A minibinder against a Eucalyptus Bet v I/Major latex protein

The starting design is a 64-residue minibinder that lays its second strand alongside the first strand of its target, a Bet v I/Major latex protein domain-containing protein from Eucalyptus. Its second helix rests against a neighboring target helix.

Target sequence: MAVRGKMEVEVDLKSSADQFYGFFRNTPHHLPTACTDLHAGEIHEGEWHTEGSIRKWTYSVEGKKETFKEKIQFDDKNKIVTHGGIEGEVFNYYKSYTAIWQAVHKDGGPDVVKVIIEYEKLNESMPHPVIYIDFLVNMTKDIDAHLVKA

Starting design: MTSREEELERQLRESFGDPDDLRPFTFWFVDKDGRKIRLTIRTDDPDSTIDIAELVRLIMRLAQ

A model of the two together, with the target as the first chain:
């Protein structure tokens, strides 16, 4: 029986929600520069800033190099970037896999970002995406640090 | 399981009751740099919960 799940990690930002969202939205080709374990990104269809463009990322997780091909969606009003999975090693475990960032402005405290994986496992024996949410949170911390110090 | 992992397991059981009933599950902690992190896990199938050892490993990784 397939299992659908959602993992969400909310991370306080040292930068701002606008800075964080803007990095993904306007300069995603700089992500590999900011992130230790994200090695390369390339456009396969469309352009980096265009809704529905197809891009491919190369990264390391658990010391192993993987790729992830995605179709991108943006929600500028809510500062949501949605990375809909098309191909990659994640599909050795999952029938569907979507990585989402939402930057959220907070009054009276630091802004936050929500890092989300929505997934459906190929079967009940497949692991929950623990190694992948860890990778995405570390990527998030790297981006935040880059934005503060750049 | 290390001594630190055993202590985290006790804390999870005390904070959230039976860890085998993790639907929905929310837990927050502070990482090594003082950053607040809040973890939420949800599944659609009550029989397919994340086990306690896997949850402990995730929290320990995220806290680094």
């Amino acid at each position: 029986m397939a299992v659908r799940g959602k993992m969400e990690v909310e991370v306080d930002l040292k930068s701002s929600a606008d800075q964080f969202y803007g990095f993904f939205r306007n300069t995603p080709h700089h992500l590999p520069t900011a992130c230790t374990d994200l090695h390369a990104g390339e456009i396969h269809e469309g352009e980096w800033h265009t809704e529905g463009s197809i891009r491919k990322w190369t990264y390391s997780v658990e010391g192993k190099k993987e790729t992830f091909k995605e179709k991108i969606q943006f929600d500028d009003k809510n500062k949501i970037v949605t990375h809909g999975g098309i191909e990659g090693e994640v599909f050795n475990y999952y029938k569907s896999y979507t990585a989402i960032w939402q930057a959220v402005h907070k009054d009276g405290g630091p802004d936050v970002v929500k890092v989300i994986i929505e997934y459906e496992k190929l079967n009940e024996s497949m692991p929950h995406p623990v190694i992948y949410i860890d990778f995405l949170v570390n990527m998030t911390k790297d981006i935040d640090a880059h934005l503060v110090k750049a | 399981m290390t001594s630190r992992e055993e202590e985290l397991e006790r804390q999870l059981r005390e904070s959230f009751g039976d860890p085998d009933d993790l639907r929905p599950f929310t837990f927050w902690f502070v990482d090594k740099d003082g950053r607040k992190i809040r973890l939420t896990i949800r599944t659609d199938d009550p029989d397919s919960t994340i086990d306690i050892a896997e949850l402990v490993r995730l929290i320990m990784r995220l806290a680094q």

Binder residues 36 to 44 pair antiparallel with the target's backbone from Asp12 to Arg4. At one end, the binder's Asp31 and Arg35 form salt bridges with target Lys141 and Asp144; at the other, a binder loop approaches target His128. Binder Leu58 and Leu62 cover Val130, Ile133 and Val137 on the target helix. All structures and outcomes here are predictions, with no affinity measurements behind them. Each step makes one or more swaps in the parent, the best design so far.

Judged against the starting design, Thr43Leu improves predicted binding and is kept. The threonine, at the end of the pairing strand, only grazes target Arg4, Gly5, Tyr119 and His128. Leucine settles against His128, so its longer nonpolar side chain probably fills space beside the ring.

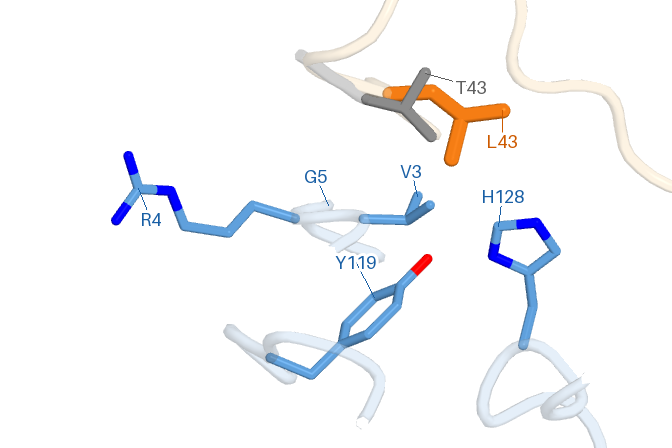
Thr43Leu, with the old side chain gray, the new one orange, and target residues including Tyr119 and His128 blue. These views use one predicted model apiece and draw its polar contacts as dashes; the discussion ignores those that don't recur across predictions.

Predicted binding deteriorates after Asp31Glu, Arg42Phe and Gln64Arg, and the parent stays. Glu31 keeps the bridge to target Lys141, Phe42 replaces a like-charge encounter with packing against target Lys6, and the terminal Arg64 reaches target Asp134 and Asn138. These contacts do not explain the loss.

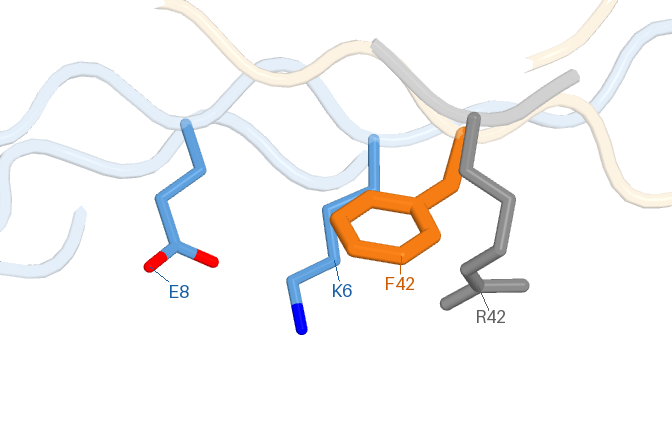
Arg42Phe beside target Lys6 and Glu8.

For modelled binding, Ile37Met with Ser48Glu is beneficial, and both carry forward. On the strand, methionine lies against target Val9, Val11 and Lys141, whereas isoleucine made only glancing contacts. In the loop, Glu48 reaches further than serine, pairing with target Lys121 and hydrogen bonding to His128. Either swap could account for the gain.

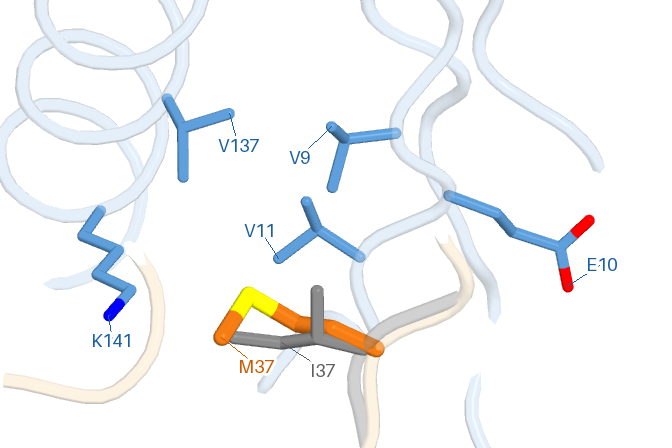
Ile37Met among target Val9, Val11 and Lys141.

Compared with the parent, Arg42Ile, Arg61Lys and Leu62Met give better computed binding and are adopted. Ile42 leans on target Lys6, Lys61 preserves the arginine's bridges to target Glu62 and Asp134, and the binder's Met62 trades contact with target Asp134 for Val9. Added nonpolar packing is a plausible reason.

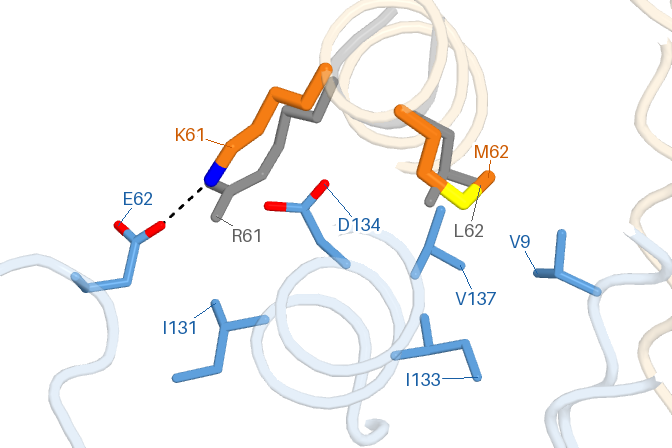
Leu62Met and Arg61Lys near target Val9, Glu62, Asp134 and Val137.

After Val30Glu and Lys36Arg, predicted binding remains comparable, so neither is kept. Position 30, on the binder's first strand, makes no lasting target contact either way. Position 36 holds target Asp12 through the backbone, which both lysine and arginine can do.

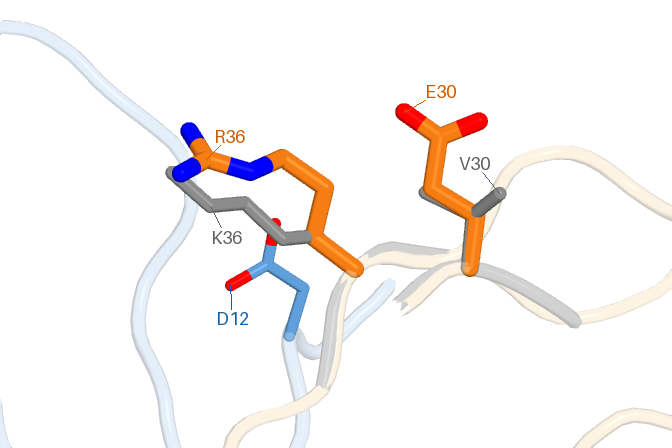
Lys36Arg and Val30Glu, shown with target Asp12.

Together, Glu48Asp, Leu58Lys and Lys61Val are strongly detrimental to expected binding and are dropped. Asp48 keeps the polar bonds but no longer rests on target His128. Lys58 takes over the salt bridges that Val61 cannot make, but loses the leucine's contact with target Ile133. Putting a charge over this nonpolar patch may be costly.

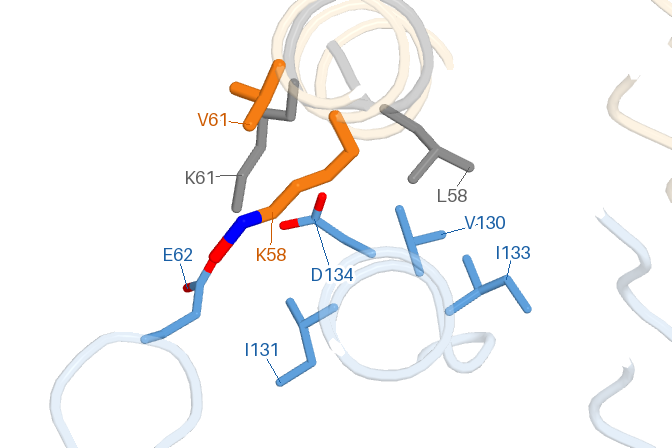
Leu58Lys and Lys61Val facing target Glu62, Val130, Ile133 and Asp134.

Against the parent, Arg38Lys, Asp45Phe and Glu48Pro improve predicted binding, giving a new parent. Lys38 gives up the salt bridge to target Glu10. Phe45 removes an acid near target Glu124 and lies against target Met1 and Arg4. Pro48 meets target Glu124, while binder Asp47 inherits the bridge to target Lys121, suggesting a better-seated loop.

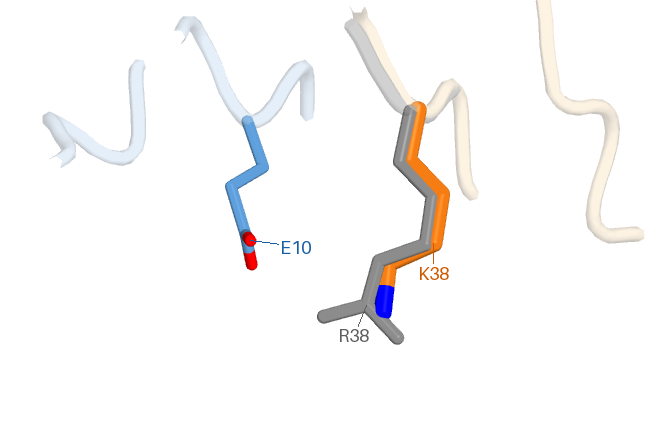
Arg38Lys opposite target Glu10.

After the reversal Lys38Arg, computed binding is about the same, and the lysine stays. Arginine restores the bridge to target Glu10 to no evident benefit, which suggests that the previous gain came from the loop swaps.

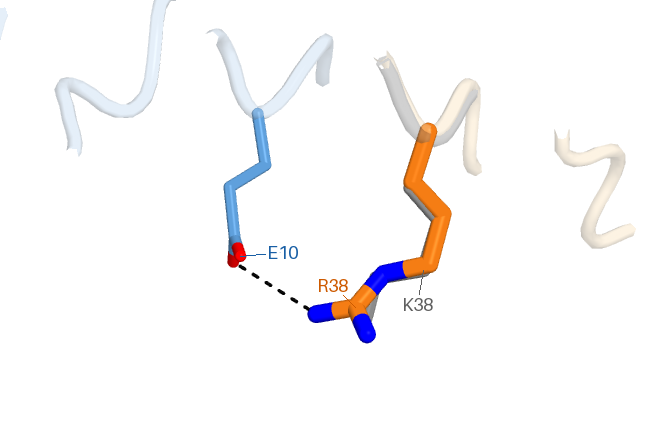
Lys38Arg opposite target Glu10.

As far as predicted binding goes, Leu43Met is severely detrimental, so leucine remains. Methionine still touches target His128, but binder Leu39, Phe45 and Asp47 lose their packing against target Val9, Arg4 and Val3, respectively. The branched leucine may brace the strand and loop in a way that flexible methionine cannot.

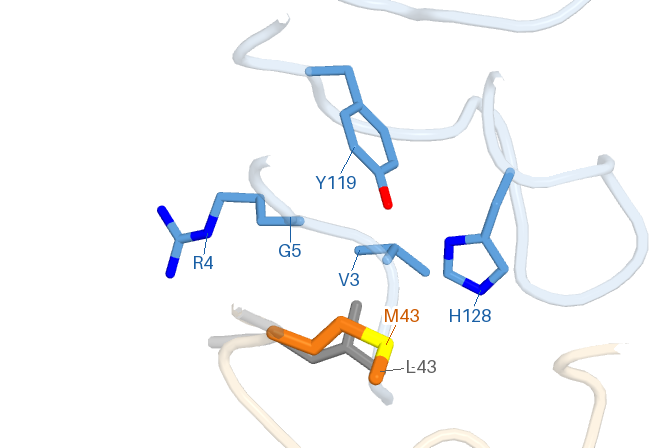
Leu43Met among target Val3, Arg4, Tyr119 and His128.

Relative to the parent, Gln11Arg, Lys38Arg and Ile42Thr diminish modelled binding and are set aside. Binder position 11, on the first helix, stays out of contact, and Arg38, again bridging to target Glu10, was neutral alone. Thr42 keeps the backbone bond to target Lys6, while binder Leu39 slips off target Val9. The cause is unclear.

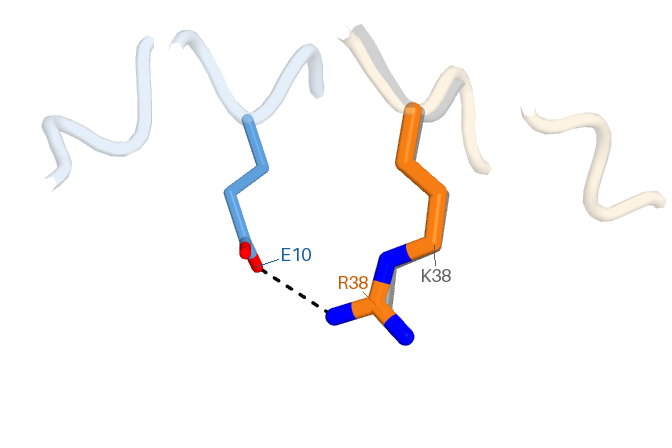
Lys38Arg next to target Glu10.

After Ile42Glu and Leu58Tyr, expected binding stays comparable, leaving the parent in place. Glu42 maintains the backbone pairing with target Lys6. Tyr58 still covers target Val130, spreads onto Ile131 and Asp134, and hydrogen bonds to target Glu62, which loses its bridge to binder Lys61. Gains and losses may cancel.

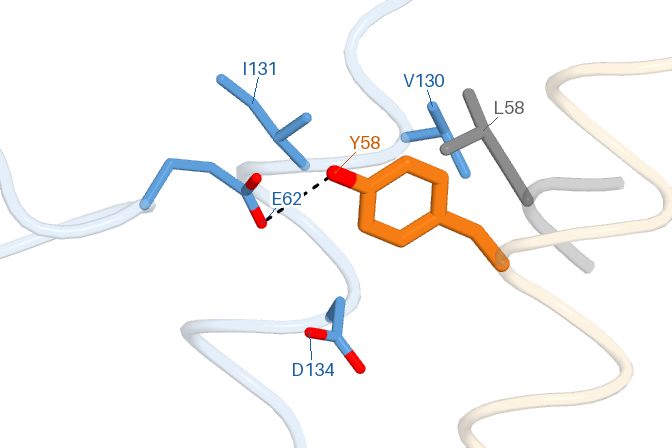
Leu58Tyr against target Glu62, Val130, Ile131 and Asp134.

The pair Leu39Ala and Asp44Ala is highly detrimental to predicted binding and is discarded. Ala39 hardly reaches target Val9, which the leucine covered. Ala44 keeps the backbone bond to target Arg4 but loses the salt bridge. Strand pairing alone seems insufficient, though the two truncations cannot be weighed separately.

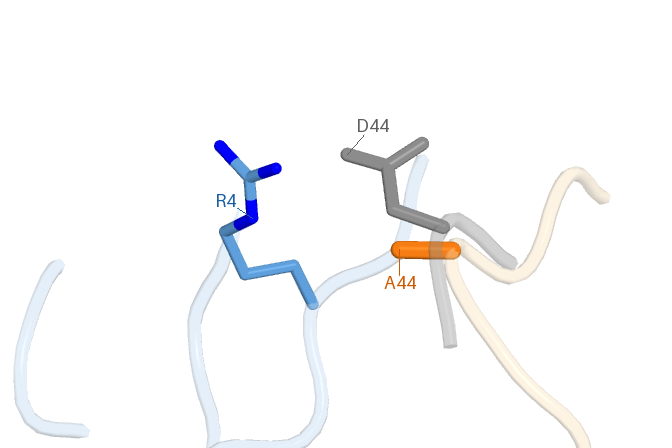
Asp44Ala beside target Arg4.

Judged against the parent, Asp31Glu, Ile42Val and Met62Val weaken computed binding and are not retained. The first two preserve their contacts with target Lys141 and Lys6. The shorter Val62 loses target Ile133, and binder Arg35 and Phe45 also shed contacts, so looser packing may contribute.

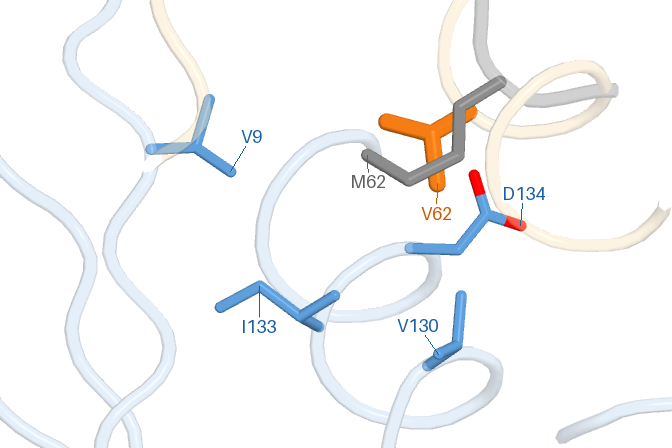
Met62Val near target Val9, Ile133 and Asp134.

After Asp44Glu, Phe45Asn and Asp47Asn, predicted binding deteriorates, and the parent stands. Glu44 holds target Arg4 as aspartate did. Asn45 exchanges the ring's packing for hydrogen bonds to the backbone of target Ala2 and Arg4. The uncharged Asn47 lets go of target Val3, Lys121 and His128.

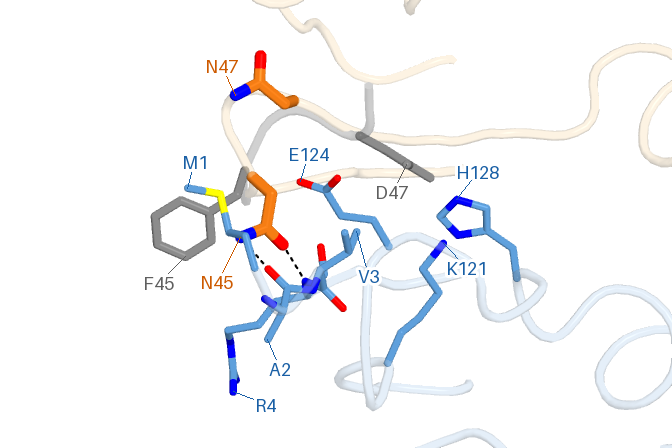
Asp47Asn and Phe45Asn with target Ala2, Arg4, Lys121 and His128.

For modelled binding, Phe45Asp, Asp47Asn and Met62Leu are detrimental, and none is kept. Asp45 touches target Ala2 instead of Met1 and Arg4, and binder Leu62 shifts from target Ile133 toward Val137 and Lys141. Asn47 again disengages from target Lys121 and His128, making it a suspect.

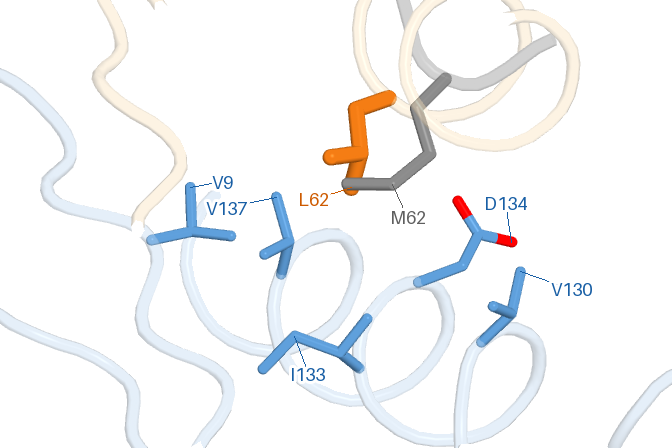
Met62Leu near target Ile133, Asp134 and Val137.

Compared with the parent, Asp44Glu and Phe45Asn improve predicted binding and carry forward. Asn45 again bonds to the target backbone and touches target Val3, plausibly securing the strand's end, although Glu44 here lacks the bridge to target Arg4. The same pair fared worse with Asp47Asn added, which isolates the value of Asp47.

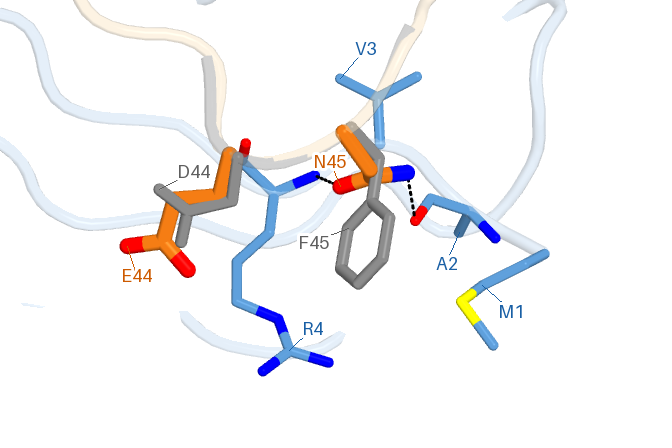
Phe45Asn and Asp44Glu along target Met1, Ala2, Val3 and Arg4.

After Lys36Arg, Asp47Arg and Pro48Glu, computed binding deteriorates, so the parent is unchanged. Arg36 regains the backbone bond to target Asp12. Arg47 leaves the target, and Glu48 takes over the aspartate's contacts with target Val3, Lys121 and His128, but binder Asn45 loses target Ala2 and Val3. Moving the acid apparently does not compensate here.

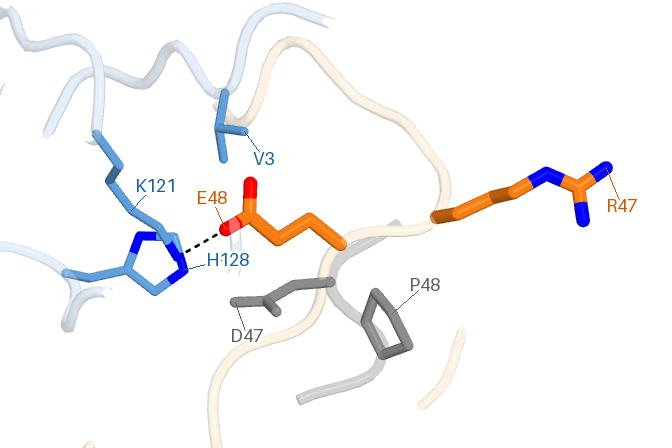
Pro48Glu and Asp47Arg near target Val3, Lys121 and His128, with the old binder overlaid on the new pose.

As for expected binding, Lys36Arg, Leu39Ile and Glu44His are beneficial and are adopted. Arg36 makes the backbone bond to target Asp12, and Ile39, whose branching suits a strand, stays on target Val9. His44 keeps its hold on target Arg4 and adds Gly5. No single swap can be credited, but position 44 evidently need not be acidic.

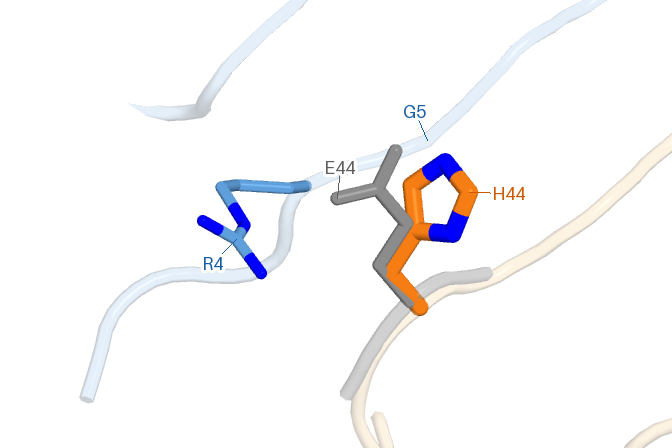
Glu44His beside target Arg4 and Gly5.

Against the parent, Arg35Leu and Lys38Leu greatly diminish predicted binding and are dropped. Leu35 still contacts target Val11 and Lys141 but cannot bridge to Asp144 or make the arginine's hydrogen bond to the Asp12 backbone. Leu38 retains only backbone pairing with target Glu10. This acidic stretch of the target seems to need basic partners.

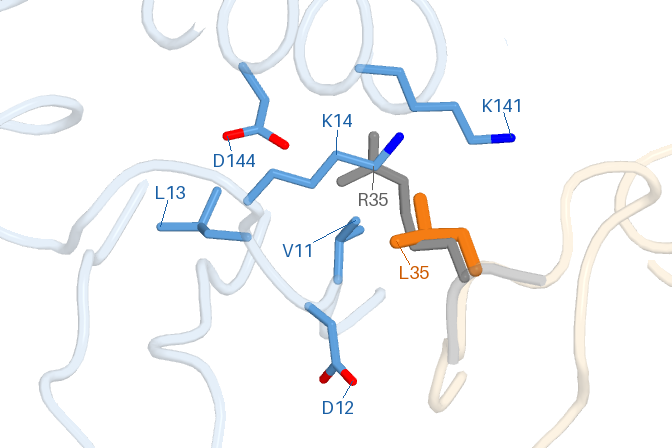
Arg35Leu among target Val11, Asp12, Lys141 and Asp144.

The best design overall comes from the step with Lys36Arg, Leu39Ile and Glu44His. It is predicted to bind far better than the start, with a confidently modelled interface.

Final design: MTSREEELERQLRESFGDPDDLRPFTFWFVDKDGRRMKITIILHNPDPTIDIAELVRLIMKMAQ

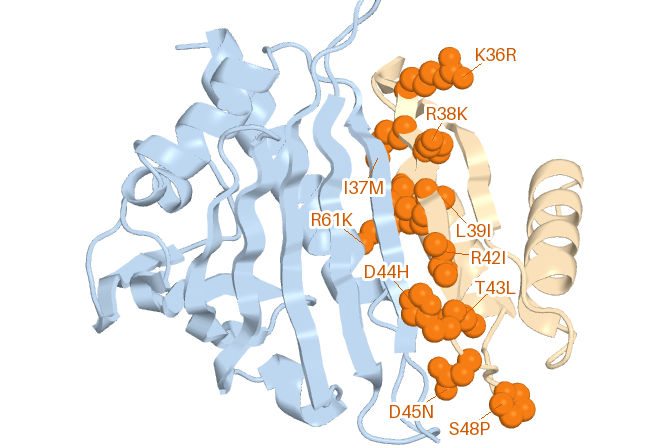
The final complex, with the target pale blue, the binder pale orange and side chains that differ from the start as orange spheres.

The predictions favor a binder strand paired with target residues 4 to 12 and backed by nonpolar side chains: Met37 against target Val11, isoleucine or leucine at 39 against target Val9, Ile41 against target Met7, and especially Leu43 against target His128. They favor Asp31, Arg35 and a basic residue at 38 opposite target Lys141, Asp144 and Glu10. In the loop, they favor Asn45 on the target backbone and Asp47 beside target Lys121 and His128. On the binder helix, they favor bulky uncharged residues at 58 and 62, with a basic residue at 61 facing target Asp134.

They disfavor methionine at 43 and loss of the acid at 47. On the weaker evidence of combined swaps, they also disfavor alanines at 39 and 44, lysine at 58 with valine at 61, and leucines in place of the basic residues at 35 and 38.